# Side-chain choices in a minibinder against a bacterial FeS assembly SUF system protein

An exposed run of β-strands poses a mixed chemical problem: a binder has to cover nonpolar side chains while accommodating the charges and amides beside them. The site on this target, a bacterial FeS assembly SUF system protein, set isoleucine, methionine and valine among acidic residues, a lysine and a glutamine. None of these binders was made or assayed; all structures and outcomes are predictions.

Target sequence: MIKESSSENIQTSENTGNGNINTETIKEEVIKVLKTCYDPEIPVDVWELGLIYEIIPATNGDVMIVMTLTSPACPVAGILPGEIEQKVREHPMVKDCKVQLTFDPPWNQNMMSEVARLELGFM

Starting 65-residue minibinder: SSGREYFMAFADAAIEIQRGYYEYLDEEDRAEFKALYREFMKDPESEELYRRMKRLLDRVERKYQ

Predicted starting complex, target first:
Amino acid sequence: MIKESSSENIQTSENTGNGNINTETIKEEVIKVLKTCYDPEIPVDVWELGLIYEIIPATNGDVMIVMTLTSPACPVAGILPGEIEQKVREHPMVKDCKVQLTFDPPWNQNMMSEVARLELGFM
Amino acid sequence: SSGREYFMAFADAAIEIQRGYYEYLDEEDRAEFKALYREFMKDPESEELYRRMKRLLDRVERKYQ
């Protein structure tokens, strides 16, 4: 009798595998997707720009993202949150995604990663 | 039924507050919103947190309609 159940044990300890989802794994995969999403004016992905304030996964694969924009007057304010929502929703581990847009706290350039600031010449 | 339904319901209520009312919230309502969000991040499938956020939404809607 095989005592090891690889998928059940993995799901119990790390919650990985089909049908049962580890929320830390979902968050890691969502970050990878966000690194492919770009601000249309600044050639840096939204994750490195510091536009993503929170990623909140549920165990069934639902995801809530809290984000901001570099400016409330950004002309693509009605577009970028929807693009992120769609792209994250397309990931196989994600059941559904909702994005909350907030300007509190307001974004500032110190929210960018150090790598992003170096690439844009702010340091 | 399951805690999963409360996650999306919380998210919907929070989004509605943020989109429609956040700039008008007084200090107490804004502090409550932020506190509920902090607790949501720790226990995102909580029925209790959903109900508290929904009550906040209902109160805010009545206050600012």

The binder met the strands with two helices and a loop. Each mutant was built from and compared with the template, meaning the best design up to that point. Target residues are always marked as such, and all others belong to the binder.

## Y22R and R30W

Y22, in helix 1, lay against target D104 and hydrogen-bonded to it, while R30, in helix 2, only grazed that residue. With arginine at 22 and tryptophan at 30, the mutant scored far below the template. No reliable bound arrangement emerged, so neither mutation could be singled out.

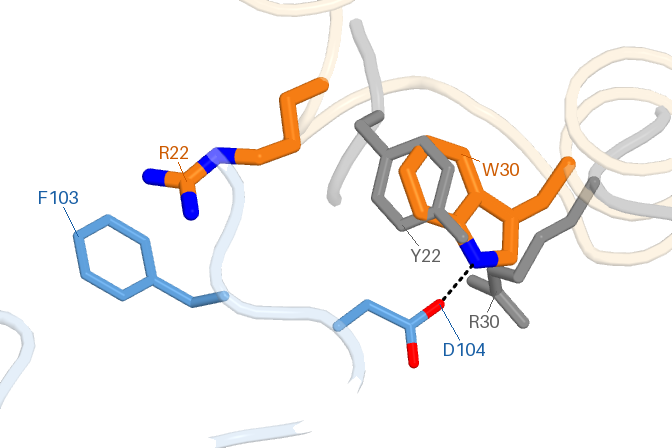
Y22R and R30W near target F103 and D104, with old side chains in gray, new ones in orange and target residues in blue. Here and below, any dashes link polar atoms that lie close in one sampled model; a bond that most other predictions lack is treated as absent in the text.

## A11V

A11, in helix 1, rested on target M64. Enlarging it to valine gave a mutant that scored below the template. V11 kept that contact and also reached target K98, so the contacts alone did not explain the decline.

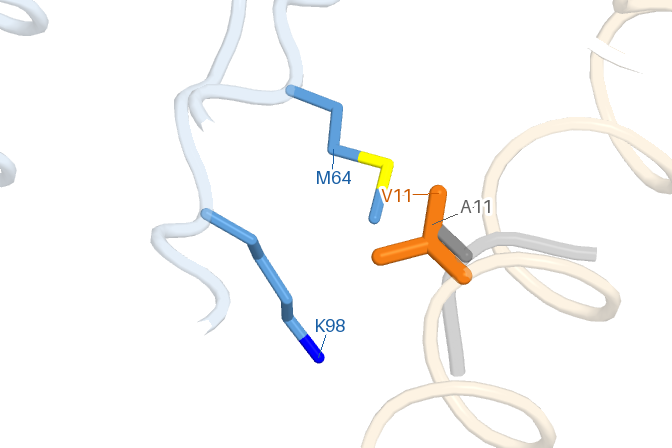
A11V beside target M64 and K98.

## A14S

A14, in helix 1, made only glancing contact with target M64 and Q100. Serine here scored far above the template, and the mutation was carried forward.

S14 hydrogen-bonded to target Q100, as did the backbone of I15, while Y37 traded contact with target M64 for target E54. The small hydroxyl probably helped by satisfying the glutamine's amide without pushing the helix away.

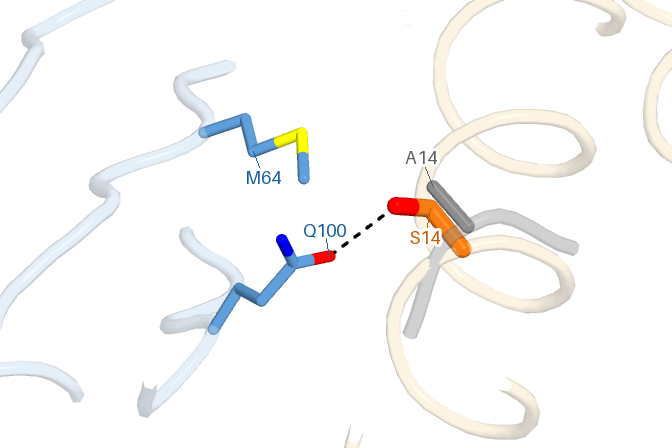
A14S beside target M64 and Q100.

## M8F and Y22F

M8, in helix 1, lay against target D62, D96 and K98, and Y22 hydrogen-bonded to target D104. Phenylalanine at both positions scored far below the template and left the binder's placement uncertain. Either the lost hydroxyl at 22 or a rigid ring among charged neighbors at 8 could have been responsible.

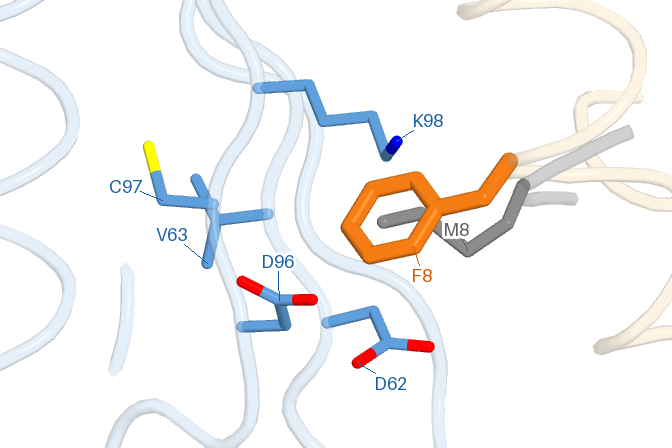
M8F with target D62, V63, D96, C97 and K98.

## A11V and R19Q

A11 touched target M64, whereas R19, farther along helix 1, had no persistent partner on the target. Changed to valine and glutamine, respectively, the pair scored above the template, and both mutations were kept.

V11 touched target M64 and K98. Y37 regained target M64 and E45 settled against target T59, although I15 lost target V99. Since A11V alone had been unfavorable before S14 was present, the gain may have come from R19Q, from valine's new surroundings, or from both.

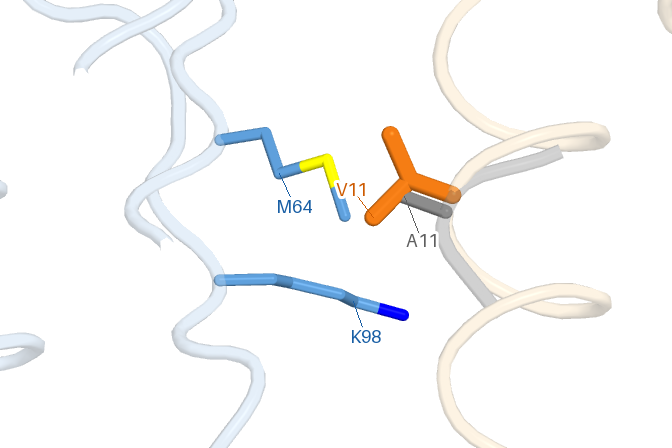
A11V with target M64 and K98.

## R4A and I15Y

R4, early in helix 1, had no lasting target contact in this template. I15 lay across target K98 and Q100, with its backbone hydrogen-bonded to the latter. The double mutant scored far below the template.

A4 touched target N60. Y15 retained the backbone bond but lost the isoleucine's packing, a plausible cause that this pair could not isolate.

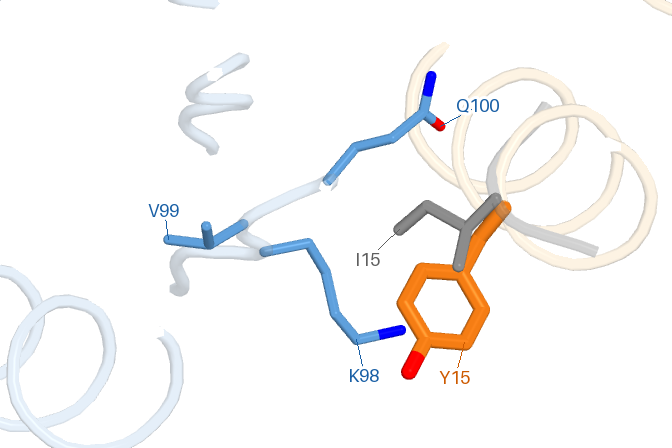
I15Y with target K98, V99 and Q100.

## F7Y

F7, in helix 1, nestled among target I56, P57, A58, D62, V63 and M64. With a hydroxyl added to its ring, the design scored far below the template.

Y7 hydrogen-bonded to the backbone of target I56 and M64 but packed only against target A58 and D62, and E45 lost its contact with target A58. The new bonds apparently did not repay the lost nonpolar packing and the cost of taking a hydroxyl out of water.

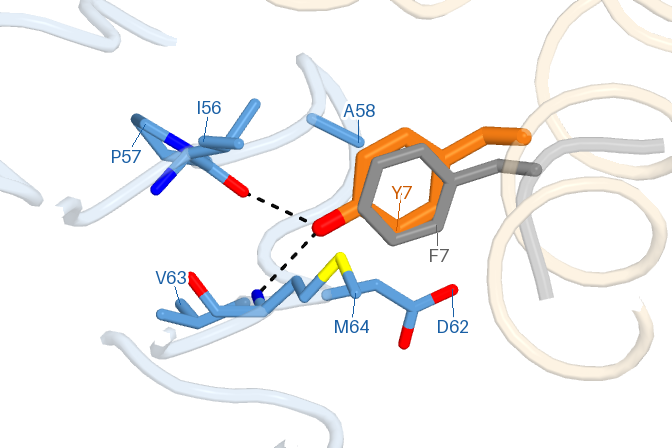
F7Y among target I56, P57, A58, D62, V63 and M64.

## I15N and K34R

I15 covered target K98 and Q100, while K34, in helix 2, formed a salt bridge with target D104. Asparagine and arginine in their places scored far below the template.

R34 preserved the bridge. N15 touched and hydrogen-bonded to target Q100 but no longer reached target K98; Y37 also lost target E54, and E45 its packing against target T59. The smaller, polar residue at 15 seemed the likelier cause, though arginine could have contributed.

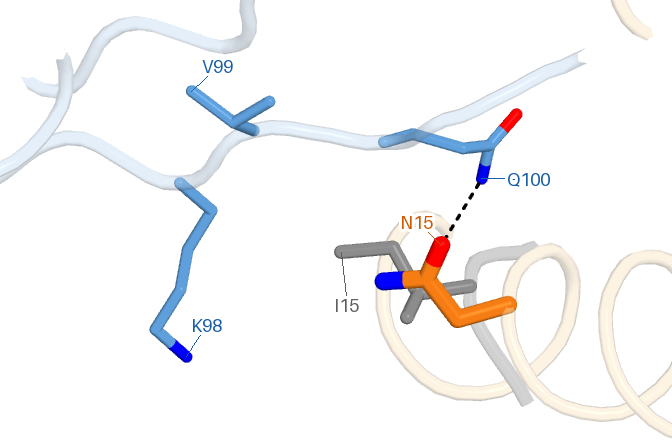
I15N with target K98, V99 and Q100.

## I15Y

Here I15, which rested on target K98 and Q100, became tyrosine with no accompanying mutation. This mutant scored far below the template and had no dependable docked structure. Tyrosine was thus unfavorable even without R4A. Together with the asparagine mutant, this suggested a need for a compact aliphatic group against the carbon stems of the target's lysine and glutamine.

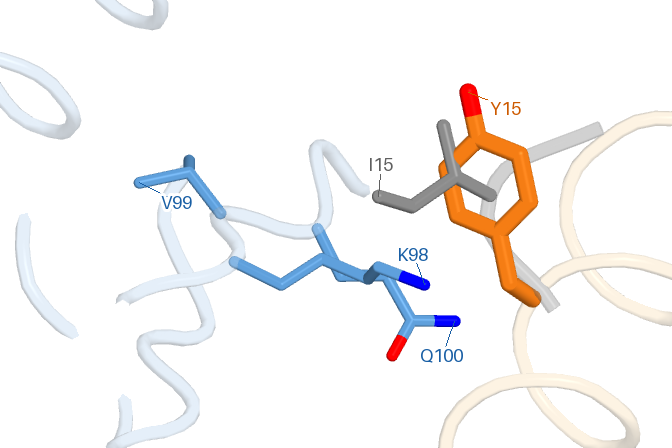
I15Y beside target K98, V99 and Q100.

## Y22M

Y22 offered target D104 both a ring to lean on and a hydrogen bond. Methionine scored far below the template, with no trustworthy model of the complex. Like the arginine and phenylalanine tried in pairs, it lacked the phenolic hydroxyl, so a donor held on a rigid ring was probably what suited this carboxylate.

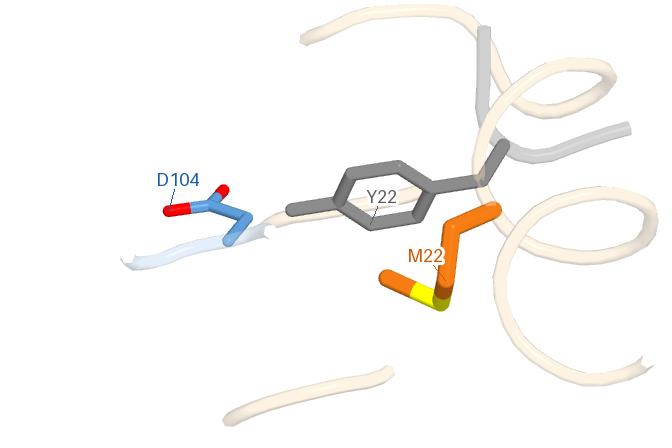
Y22M laid onto the template's pose, near target D104.

## F40I

F40, in helix 2, covered target I56 and M64. When it became isoleucine, the mutant scored far below the template and could not be placed with confidence. Hydrophobicity alone seemed insufficient: a shorter, β-branched side chain may not have spanned the patch as the ring did.

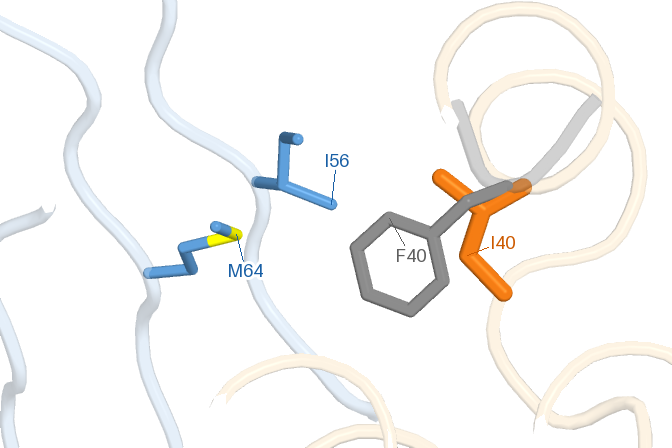
F40I laid onto the template's pose, near target I56 and M64.

## E45V

E45, in the loop after helix 2, touched target A58 and T59 and hydrogen-bonded to the threonine's side chain and backbone. Valine in its place scored far below the template.

V45 merely brushed target A58, while I15 lost target K98 and Y37 lost target E54. Removing the loop's hydrogen bonds likely loosened the fit elsewhere too.

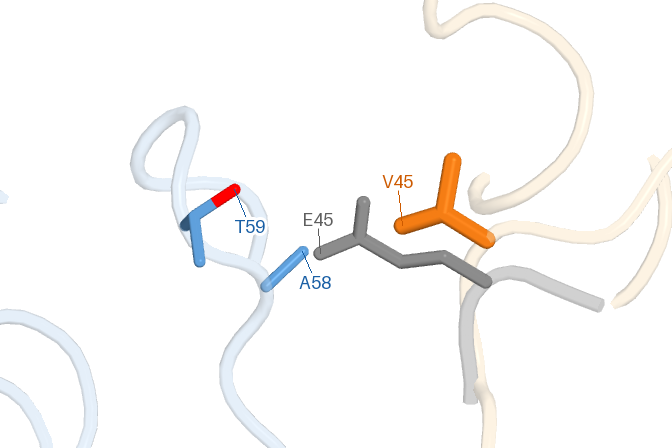
E45V with target A58 and T59.

## F7W

F7 fitted between target residues I56 to A58 and D62 to M64. The tryptophan mutant scored far below the template, and its binding geometry was unresolved. Tryptophan and tyrosine both add bulk and a polar group, so this spot appeared to prefer a plain phenyl ring.

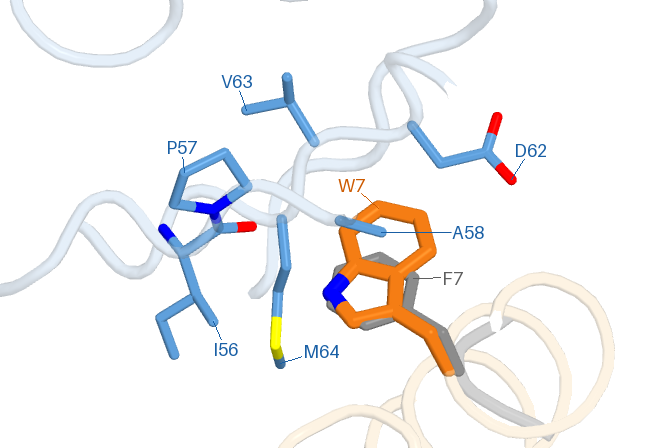
F7W laid onto the template's pose, among target I56, P57, A58, D62, V63 and M64.

## E45K

This mutation reversed the charge of E45, the hydrogen-bond partner of target T59 and a neighbor of target A58. It scored far below the template and yielded no convincing complex. Lysine, like valine, cannot accept hydrogen bonds through its side chain, which could account for both results.

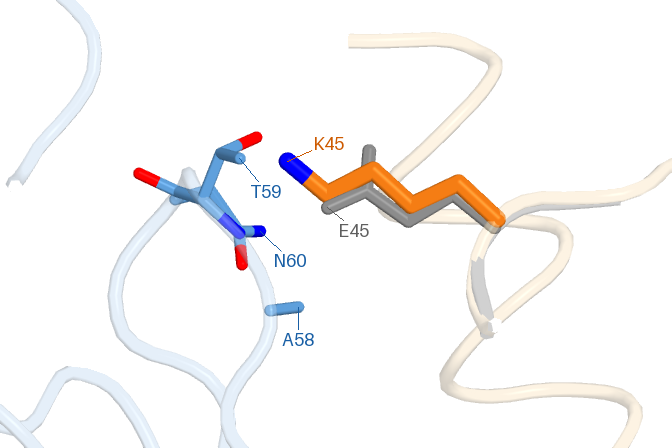
E45K laid onto the template's pose, near target A58, T59 and N60.

## D12E and E45D

D12, in helix 1, formed a salt bridge with target K98, and E45 bonded to target T59. One acid was lengthened by a methylene group and the other shortened. Although both charges were conserved, the mutant scored far below the template. Its contacts could not be assigned reliably, but reach presumably mattered at one or both positions.

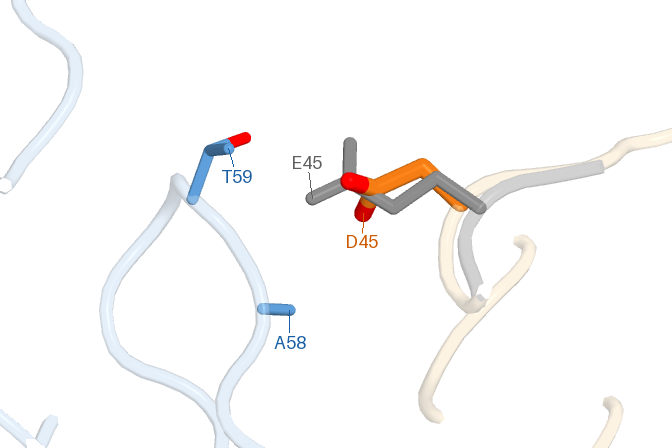
E45D with target A58 and T59.

## Q18R and M41R

Q18, in helix 1, touched target Q100 and T102 and hydrogen-bonded to the threonine. M41, in helix 2, lay on target E54 and I56. With arginine at both, the design scored far below the template.

R18 hydrogen-bonded to target Q100 and T102, and R41 added a salt bridge with target E54, each keeping the earlier packing. However, the bond from the I15 backbone to target Q100 disappeared. Disturbance around that glutamine may have outweighed the added bonds.

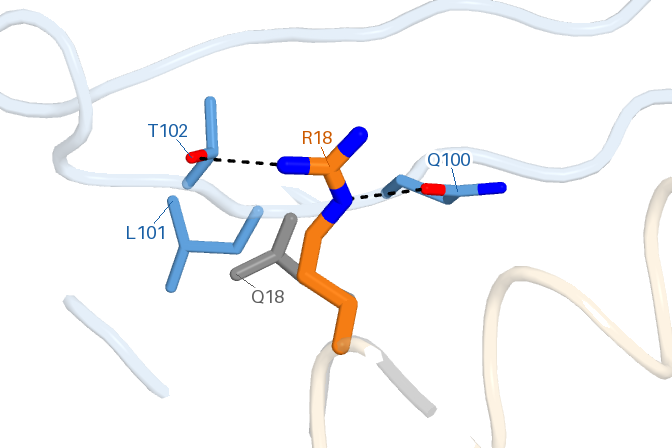
Q18R with target Q100, L101 and T102.

## S14A

S14, hydrogen-bonded to target Q100, was returned to alanine. The reversion scored far below the template.

A14 scarcely reached target Q100, the I15 backbone bond vanished, and Y37 lost target E54. This mirrored A14S and strengthened the inference that the hydroxyl organized the interface around it.

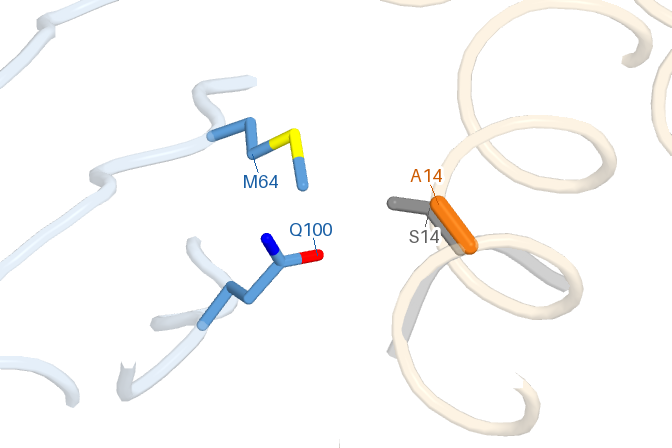
S14A beside target M64 and Q100.

## R4P and M41K

R4 lacked a consistent target partner, and M41 rested on target E54 and I56. The mutant with proline and lysine at these positions scored above the template and replaced it.

P4 touched target N60, and K41 kept methionine's packing while forming a salt bridge with target E54. Lysine's carbon chain and charged tip plausibly suited this mixed surface, and proline is often tolerated near the start of a helix. Neither was tried alone, and similar contacts had appeared with A4 and R41 in unfavorable pairs, so the credit could not be divided.

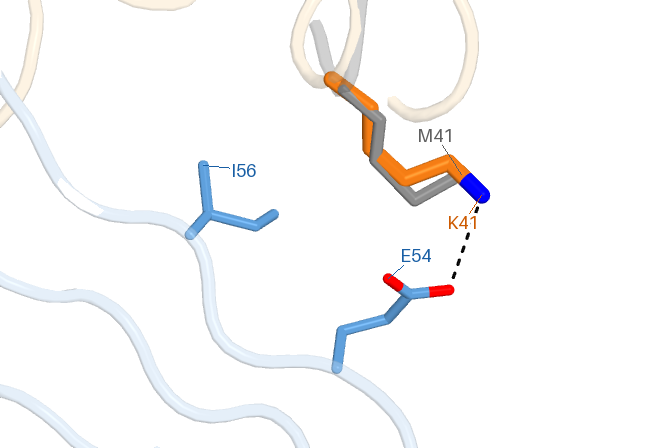
M41K with target E54 and I56.

## Y37T

Y37, in helix 2, spread over target E54, I56, M64 and V66. Threonine scored about level with the template, which retained its tyrosine. T37 made no sustained contact with the target, so the contacts did not explain this tolerance; the ring may have contributed less than its footprint suggested.

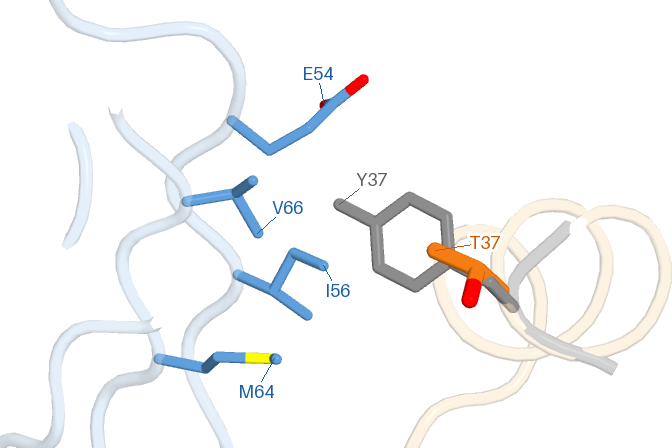
Y37T with target E54, I56, M64 and V66.

## The resulting design

The best design carried R4P, A11V, A14S, R19Q and M41K. It scored far above the starting design, and its interface was predicted with confidence.

Final sequence: SSGPEYFMAFVDASIEIQQGYYEYLDEEDRAEFKALYREFKKDPESEELYRRMKRLLDRVERKYQ

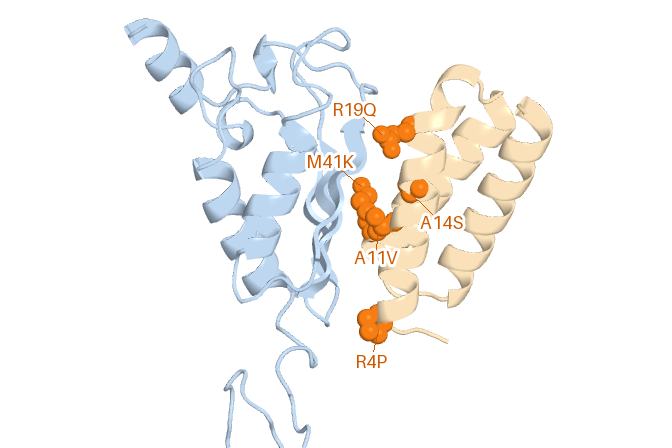
The whole final complex, with the target in pale blue, the binder in pale orange and side chains that differ from the start as orange spheres.

## What this target wanted from a binder

The predictions favored phenylalanines at 7 and 40 over target I56 and M64, and isoleucine at 15 against target K98 and Q100. Around this core they favored well-placed polar groups: serine at 14 for target Q100, tyrosine at 22 for target D104, and glutamate at 45 for target T59. The serine had the clearest support, having been both added and removed on its own.

The best design also paired D12, K34 and K41 with target K98, D104 and E54, respectively, though no mutant isolated these salt bridges. V11 with Q19, and P4 with K41, were favored only as pairs, while position 37 tolerated a much smaller residue.

The predictions argued against larger or more polar rings at 7, tyrosine at 15, isoleucine at 40, and removing the hydrogen-bonding groups at 14, 22 or 45. Extra polar contacts did not improve predicted binding when they came at the expense of the packing at 7 or the backbone bond from I15 to target Q100.